Nanobody designs against cfp10A

The target was the 9.5 kDa culture filtrate antigen cfp10A from Micrococcaceae.

Target sequence: MDMITVEVPSVLSSALEGQRSLQVPLPAEGTVRALLEVLGAQYPVFARRVRDERGEIRRYVNIFVGPENIRDLSGLDSQLYPGRTVLIMQSVAGG

Starting nanobody: QVQLVESGGGVVQPGRSLRLSCAASGFISSIIHMGWYRQAPGKQRELVARISLISGSINYADSVKGRFTISRDNSKNTMYLQMNSLKPEDTAVYYCAALVPITSSRLEEYWGQGTQVTVSS

Predicted starting complex, target first:
Amino acid sequence: MDMITVEVPSVLSSALEGQRSLQVPLPAEGTVRALLEVLGAQYPVFARRVRDERGEIRRYVNIFVGPENIRDLSGLDSQLYPGRTVLIMQSVAGG
Amino acid sequence: QVQLVESGGGVVQPGRSLRLSCAASGFISSIIHMGWYRQAPGKQRELVARISLISGSINYADSVKGRFTISRDNSKNTMYLQMNSLKPEDTAVYYCAALVPITSSRLEEYWGQGTQVTVSS
């Protein structure tokens, strides 16, 4: 079973039962969107902190597949690869 | 800038062990991940083992679980890969890599030059 590691900053870990790192089975679609839907089904507060009500990634949130920011790829349709970590980071610009 | 230098590669018989080292220098305080990748001739580079300096989590490729162990010595800024029970399929150039956030929206991946491991019967 291919697993995806998701890492979050400490500020988001409270929405994930205190976890800074989670193992999630690779979704069938293999996209970041599918991954976030899996997580959001279990952690709805986390889902709201990452995406807005229109399903868009919040402006101050950055999601990386390995070293690549998905905004430089295909956004939520970006492909996931086994062995890469999905890292979620936030800007601290007081937003 | 982060600089990584691998060492410890060589030619060994199947079933033997090797320990690879990766010495990190430069702006190392910001590294968030360190890991080992390998590339055999004609194949894509693949993850072998990775350690997160954010969470402490360690990930291994299925093909090396139980045989390889990643570790770090913070006092020497050195990461190690202990490779036991080596097989011919482990033959590859092994690369050390480090992931560094340069802004809140940008990461940069630094690579060593690689060290050859050859397991021959």

Every structure and every effect on binding described here was computed, and none was measured.

Design 1. With S57T/P101R (numbered sequentially along the chain), predicted binding was stronger than for the starting nanobody. In CDR2, Ser57 had only grazed target Glu7 and Ser21, whereas Thr57, with its extra methyl group, rested against Ser21. In CDR3, the long Arg101 packed against target Met89, which proline had scarcely reached. Binder Ile54 also gained a backbone hydrogen bond to target Arg20 and contact with target Leu87, and binder Ser55 settled against target Glu7. Neither mutation could be credited alone, and this design became the template.

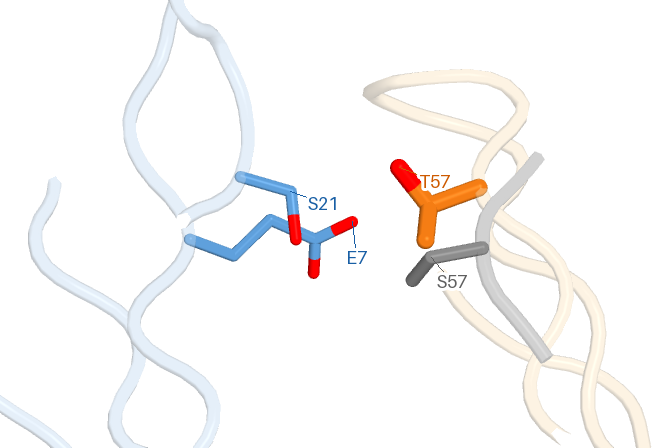
S57T beside target Glu7 and Ser21, with the old side chain in gray, the new one in orange and target residues in blue. In every panel, a dashed line is a polar contact in that particular model; the text goes by what most predictions agree on, which may be fewer bonds.

Design 2. S105T/L107N, both in CDR3, was expected to be a weaker binder than the template. Thr105 kept the backbone hydrogen bond to target Asn69 and added contact with target Asn62. Leu107 had lain against target Phe64 and Pro67, but Asn107 reached only Phe64. A polar amide probably suited these nonpolar rings less well, although its effect was not isolated. The template was kept.

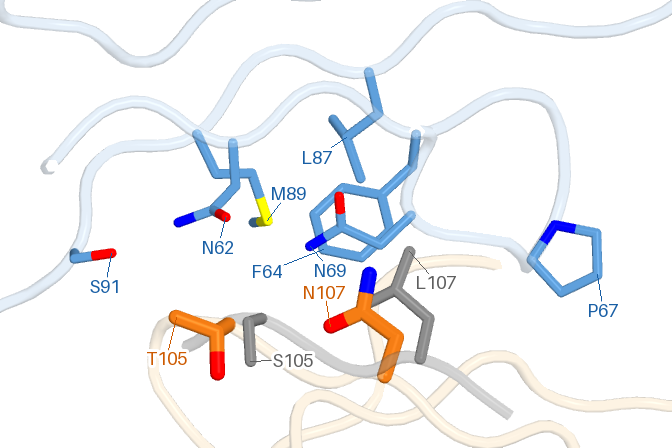
S105T/L107N with target residues including Asn62, Phe64, Pro67 and Asn69.

Design 3. G56D/E108Y strengthened predicted binding. Gly56 in CDR2 had made no lasting contact, while the negatively charged Asp56 formed a salt bridge with target Arg20. Position 108 in CDR3 had no steady partner as either glutamate or tyrosine, so the charge pair was the more evident explanation, though an unproven one. Binder Ile54 exchanged target Leu87 for Val8, and binder Thr57 lost its packing against target Ser21. Both mutations entered the template.

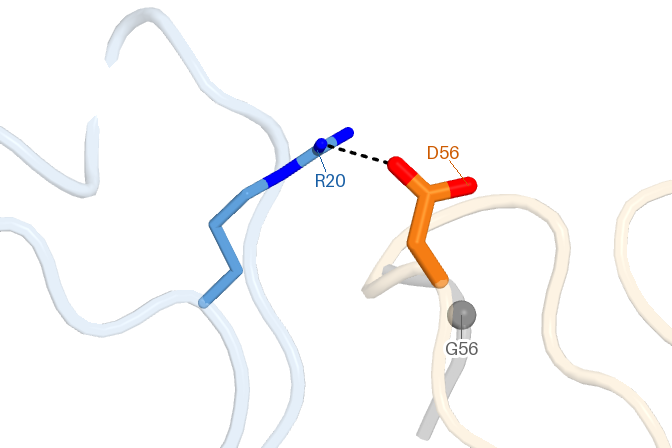
G56D and target Arg20.

Design 4. Predicted binding was much weaker for S52N/S104L. In the template, Ser52 in CDR2 hydrogen-bonded to target Glu7, and the backbone of Ser104 in CDR3 bonded to target Asn62. The mutant could not be placed reliably on the target, so its contacts were unknown. One or both larger side chains may have been hard to accommodate.

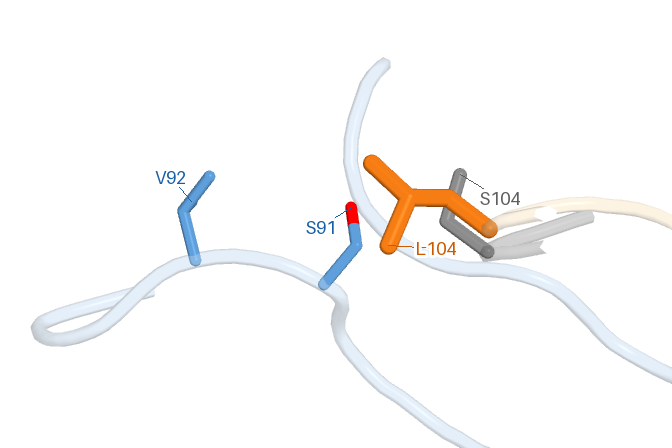
S104L near target Ser91 and Val92.

Design 5. The S55M/R106L design was expected to be a much weaker binder. Ser55 in CDR2 had hydrogen-bonded to target Glu7 while nestling against Glu7, Arg20 and Ser21, whereas Arg106 in CDR3 had only brushed target Phe64. No dependable complex emerged. Replacing a small, closely surrounded hydroxyl with a long nonpolar chain seemed the likelier cause.

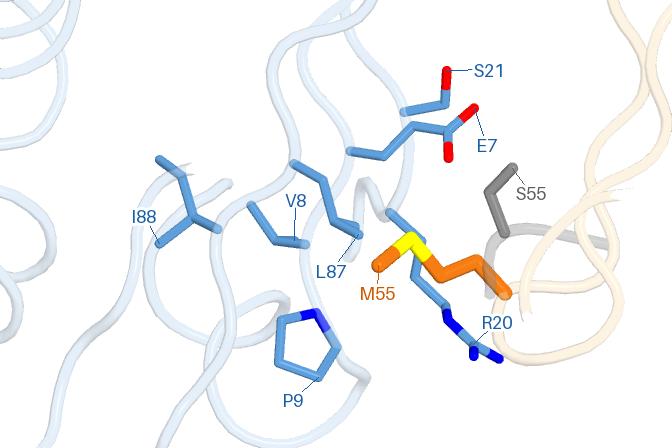
S55M among target residues including Glu7, Arg20 and Ser21.

Design 6. D56G/R101P restored two starting residues, and predicted binding became much weaker. Gly56 gave up the salt bridge with target Arg20. Arg101 had lain along target Met89 and hydrogen-bonded to the backbone of target Gln90, and Pro101 did neither. Binder Ile54 also lost target Val8. The result supported keeping Asp56 and Arg101 without showing how much each contributed.

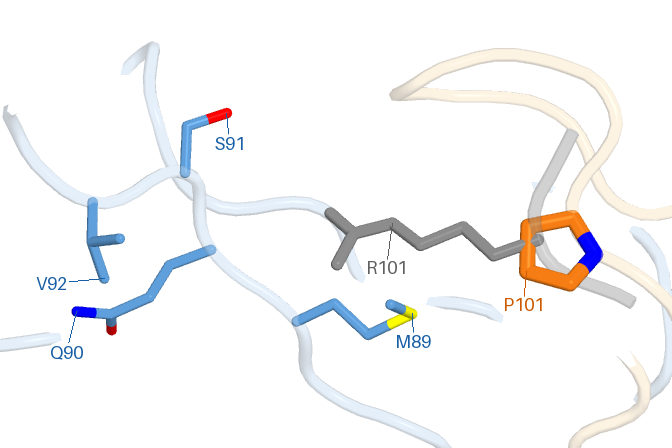
R101P alongside target Met89, Gln90, Ser91 and Val92.

Design 7. For I54M/L99W, the prediction was much weaker binding. Ile54 in CDR2 had touched target Val8 and bonded through its backbone to target Arg20, and Leu99 in CDR3 had rested on target Pro67. The modelled complex was too uncertain to reveal new contacts. Tryptophan may have been too bulky, or flexible methionine may have fitted less well than isoleucine.

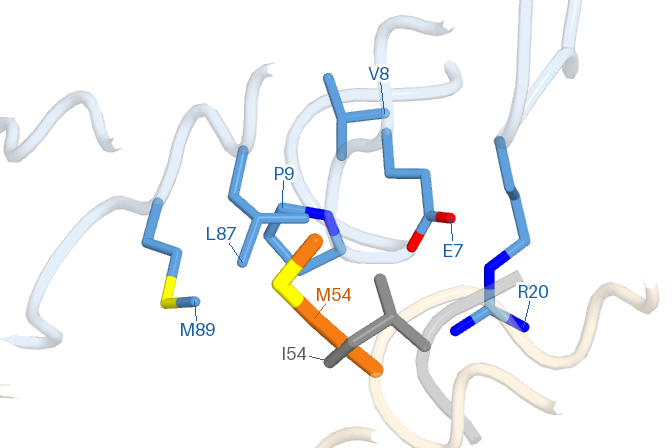
I54M with target residues including Val8, Pro9, Arg20 and Leu87.

Design 8. T57V/R101Y gave a design expected to be a far weaker binder. Val57, like the threonine it replaced, made only a glancing contact with target Ser21. Tyr101 packed against target Phe64 and Met89 but lacked arginine's hydrogen bond to the target Gln90 backbone, and binder Leu99 lost target Pro67. The added aromatic contact apparently did not offset these losses or the removal of the Thr57 hydroxyl.

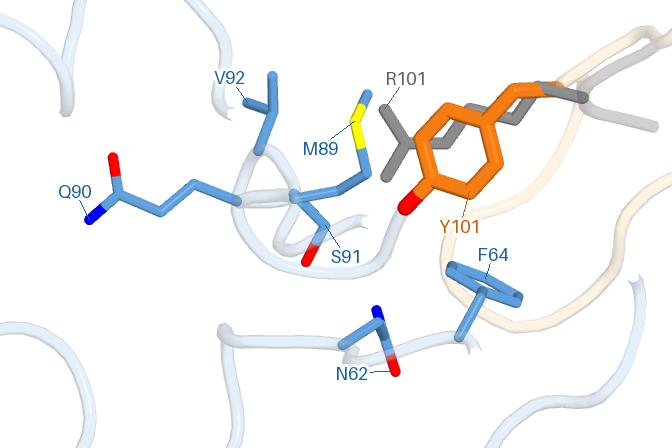
R101Y with target residues including Phe64, Met89 and Gln90.

Design 9. On its own, D56T weakened predicted binding. Neutral Thr56 found no steady partner where aspartate had paired with target Arg20. Binder Ile54 again lost target Val8, although His33 in CDR1 gained contact with target Thr85. This single mutation showed that aspartate was preferred to threonine in this template, plausibly for its charge, and Asp56 stayed.

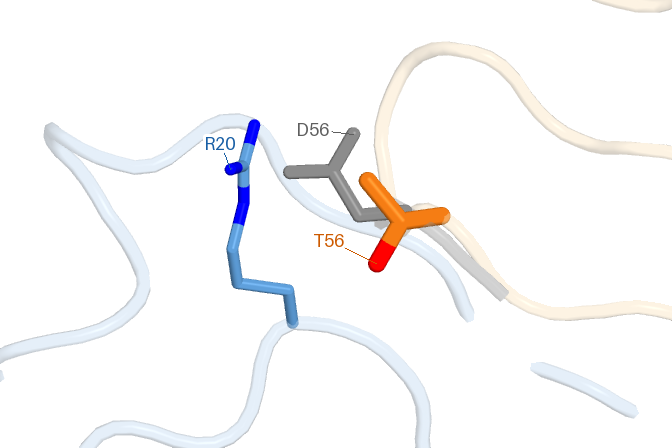
D56T and target Arg20.

Design 10. Much weaker binding was predicted for S52H/S105T. His52 still hydrogen-bonded to target Glu7 and also pressed against it, while Thr105 kept its backbone bond to target Asn69 and touched target Asn62. Despite some gains elsewhere, binder His33 lost its bond to Glu7, Ile54 left target Val8, and Asp56 parted from target Arg20. A larger residue at position 52 may have preserved its own bond at its neighbours' expense.

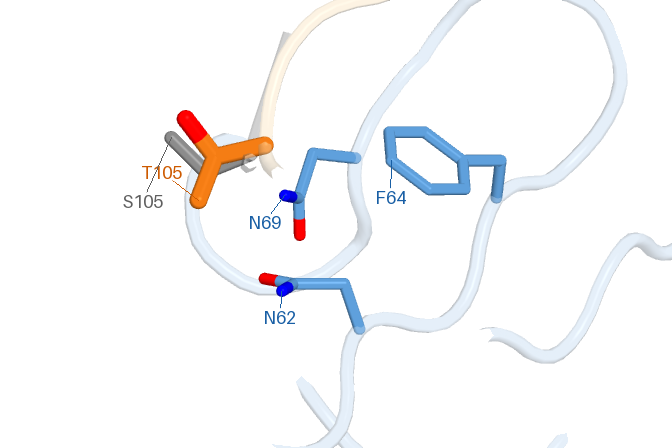
S105T near target Asn62, Phe64 and Asn69.

Design 11. With I54F alone, the nanobody was expected to be a much stronger binder. Isoleucine had packed only against target Val8, whereas Phe54 spread across target Glu7, Val8, Pro9, Leu87 and Met89 and retained the backbone hydrogen bond to Arg20. The broad ring appeared to cover a largely nonpolar patch that isoleucine had underfilled. Binder His33 gained contact with target Thr85, Leu107 reached target Met89, and Arg50 in CDR2 bonded to the target Gly83 backbone. The gain came despite the loss of the Asp56 salt bridge, and this design became the template.

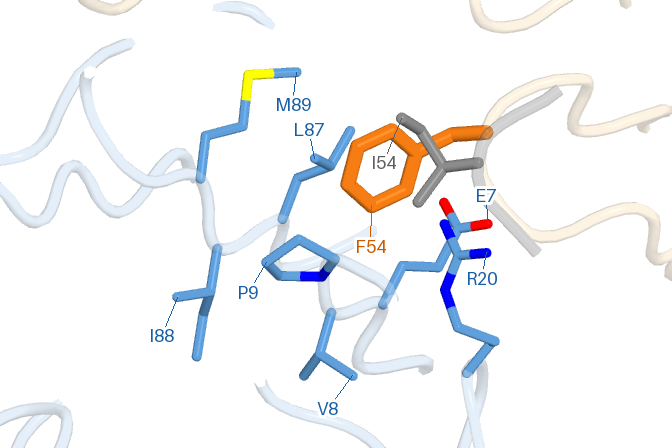
I54F among target residues including Glu7, Val8, Pro9, Leu87 and Met89.

Design 12. S105G/L107Y made predicted binding much weaker than for the new template. Ser105 had bonded through its backbone to target Asn69, and Leu107 had fitted against target Phe64, Pro67 and Met89. No trustworthy binding arrangement was found. Glycine may have loosened CDR3, or tyrosine may have been too large for leucine's place.

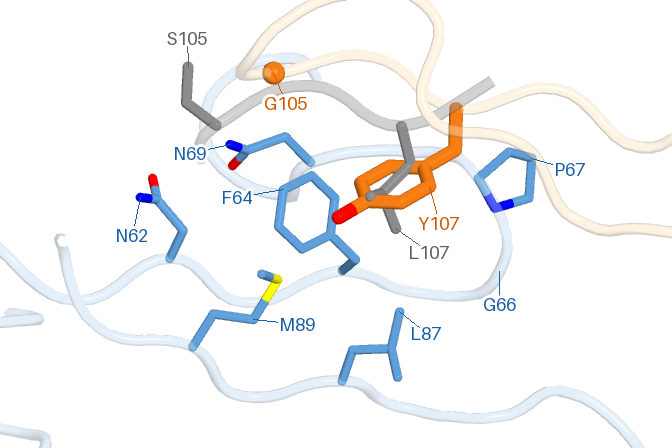
S105G/L107Y with target residues including Phe64, Pro67, Asn69 and Met89.

Design 13. The single mutant L99Q was expected to be a much weaker binder. Leucine had packed against target Pro67, but glutamine merely skimmed Gly66 and Pro67. The contacts that binder His33, Arg50 and Leu107 had gained in design 11 disappeared, although Arg50 formed a salt bridge with target Glu7. Leucine's nonpolar contact therefore seemed to help seat the wider interface.

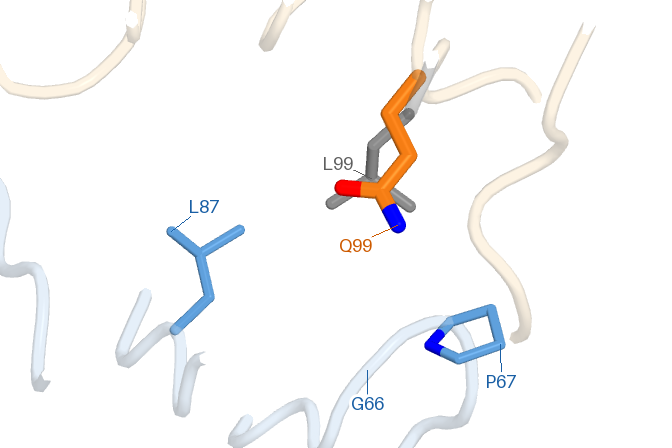
L99Q beside target Gly66, Pro67 and Leu87.

Design 14. Predicted binding was weaker with S104P/R106T. Pro104 preserved the backbone hydrogen bond to target Asn62 and the packing against target Ser91, but had no hydroxyl to bond to Ser91. Thr106, like arginine, hardly met target Phe64. Binder Arg101 regained its bond to the target Gln90 backbone, while Leu107 lost target Met89 and Glu109 lost both target Pro67 and a salt bridge with target Arg84. The missing hydroxyl or a shift in CDR3 could have been responsible.

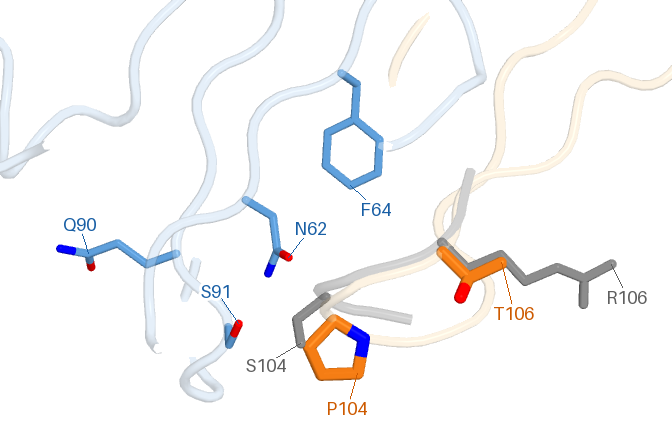
S104P/R106T near target Asn62, Phe64, Gln90 and Ser91.

Design 15. S55R/R106E led to much weaker predicted binding. Ser55 had hydrogen-bonded to target Glu7 and lain against target Arg20, and Arg106 had grazed target Phe64, but neither replacement held a steady contact. The nanobody shifted on the target, losing the bonds from Phe54 to target Arg20 and from Arg50 to target Gly83. As in design 5, a long side chain probably did not fit at position 55, and here it may also have been repelled by Arg20.

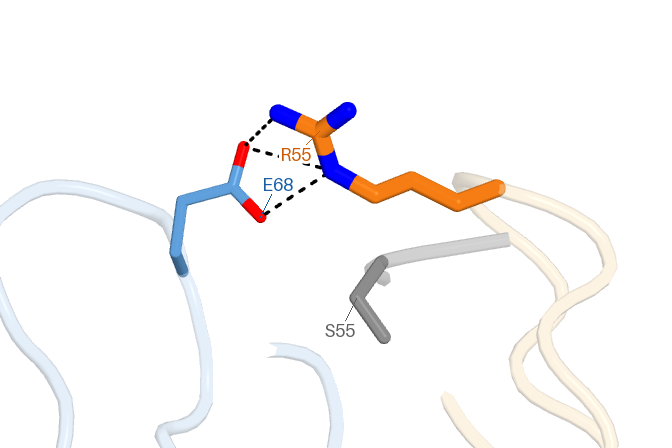
S55R and target Glu68, with the previous binder superimposed on the new pose.

Design 16. The CDR2 pair S52T/N59Q was expected to give a far weaker binder. Position 59 stayed at the margin, in faint contact with target Thr5. Thr52 kept the hydrogen bond to target Glu7 and added packing there, but binder His33 lost both Glu7 and target Thr85, and Arg50 lost target Gly83. The resemblance to design 10 suggested that even an extra methyl group at position 52 could disturb His33, though neither design isolated that position.

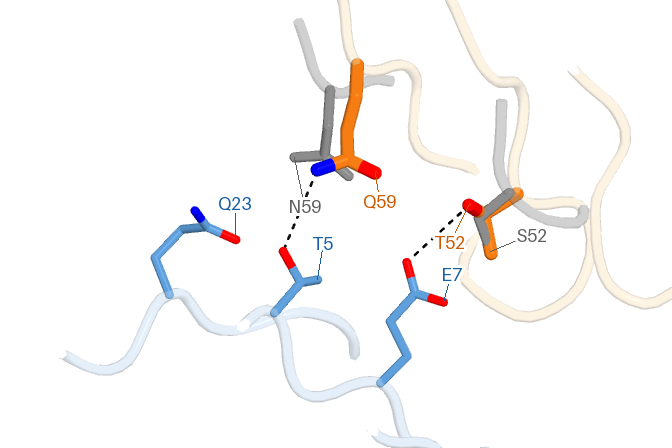
S52T/N59Q beside target Thr5, Glu7 and Gln23.

Design 17. After F54E/R101Y, predicted binding was much weaker. The mutations removed the ring spanning target Val8, Pro9, Leu87 and Met89, along with the arginine lying against Met89, and no reliable complex was obtained. A carboxylate would probably be poorly suited to that nonpolar patch next to target Glu7. However, Tyr101 had also appeared in design 8 and may have shared the blame.

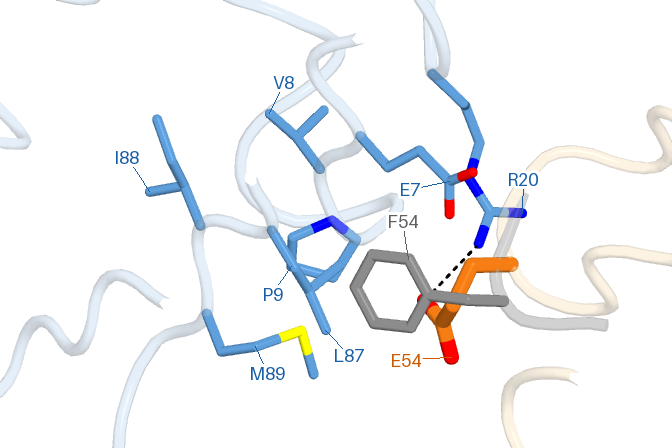
F54E among target residues including Glu7, Val8, Pro9, Leu87 and Met89.

Design 18. S52Y/S55H was expected to be a much weaker binder. Both serines had hydrogen-bonded to target Glu7, and with rings in their places the nanobody's position could not be established. Crowding around Glu7 was a plausible cause, consistent with every other replacement at these positions. The template was unchanged.

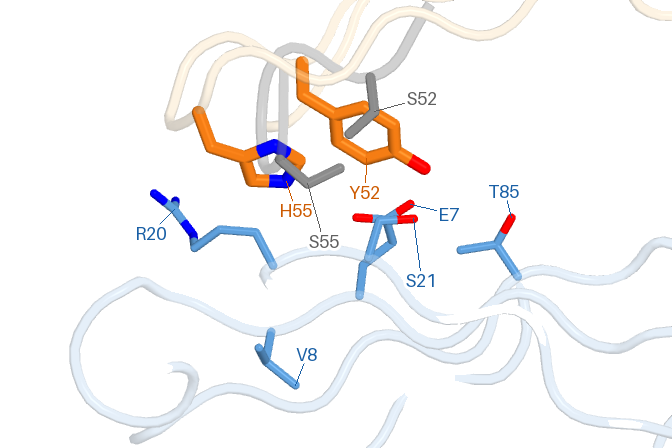
S52Y/S55H with target residues including Glu7, Arg20, Ser21 and Thr85.

The best design overall was design 11, which carried I54F/G56D/S57T/P101R/E108Y. Its interface was modelled with confidence, and it was expected to be a much stronger binder than the starting nanobody.

Final sequence: QVQLVESGGGVVQPGRSLRLSCAASGFISSIIHMGWYRQAPGKQRELVARISLFSDTINYADSVKGRFTISRDNSKNTMYLQMNSLKPEDTAVYYCAALVRITSSRLYEYWGQGTQVTVSS

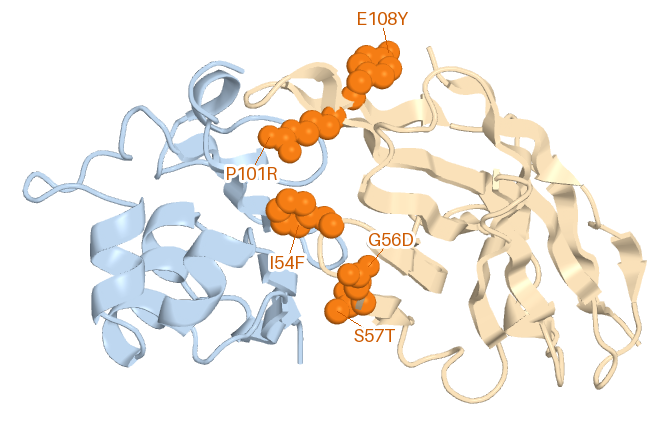
The final complex, with the target in pale blue, the binder in pale orange and side chains that differ from the start as orange spheres.

The predictions favored a binder that combined close polar contacts around target Glu7 with nonpolar packing nearby. The clearest gain came from phenylalanine at binder position 54, over target Val8, Pro9, Leu87 and Met89. Binder His33, Ser52 and Ser55 hydrogen-bonded to Glu7, while binder Arg50 held target Gly83 and Thr85. In CDR3, leucines at 99 and 107 suited the target surface around Phe64, Pro67 and Met89. Binder Ser104 and Ser105 bonded to target Asn62, Ser91 and Asn69, and the acidic Glu109 paired with target Arg84. Binder Arg101 against target Met89 and Thr57 against target Ser21 were favored, but never tested singly. Binder Asp56 was preferred to threonine, although its salt bridge was absent from the final complex, and Tyr108 had no demonstrated role.

The predictions argued against polar or charged replacements at binder positions 54, 99 and 107, against bulky aromatics at 99 and 107, and against anything larger than serine at 52 and 55. Of these warnings, only the one against glutamine at 99 rested on a single mutation, and the others were inferred from pairs. Overall, they favored small hydroxyl side chains beside target Glu7, an aromatic ring on the adjacent nonpolar patch, and leucine-sized side chains against target Pro67.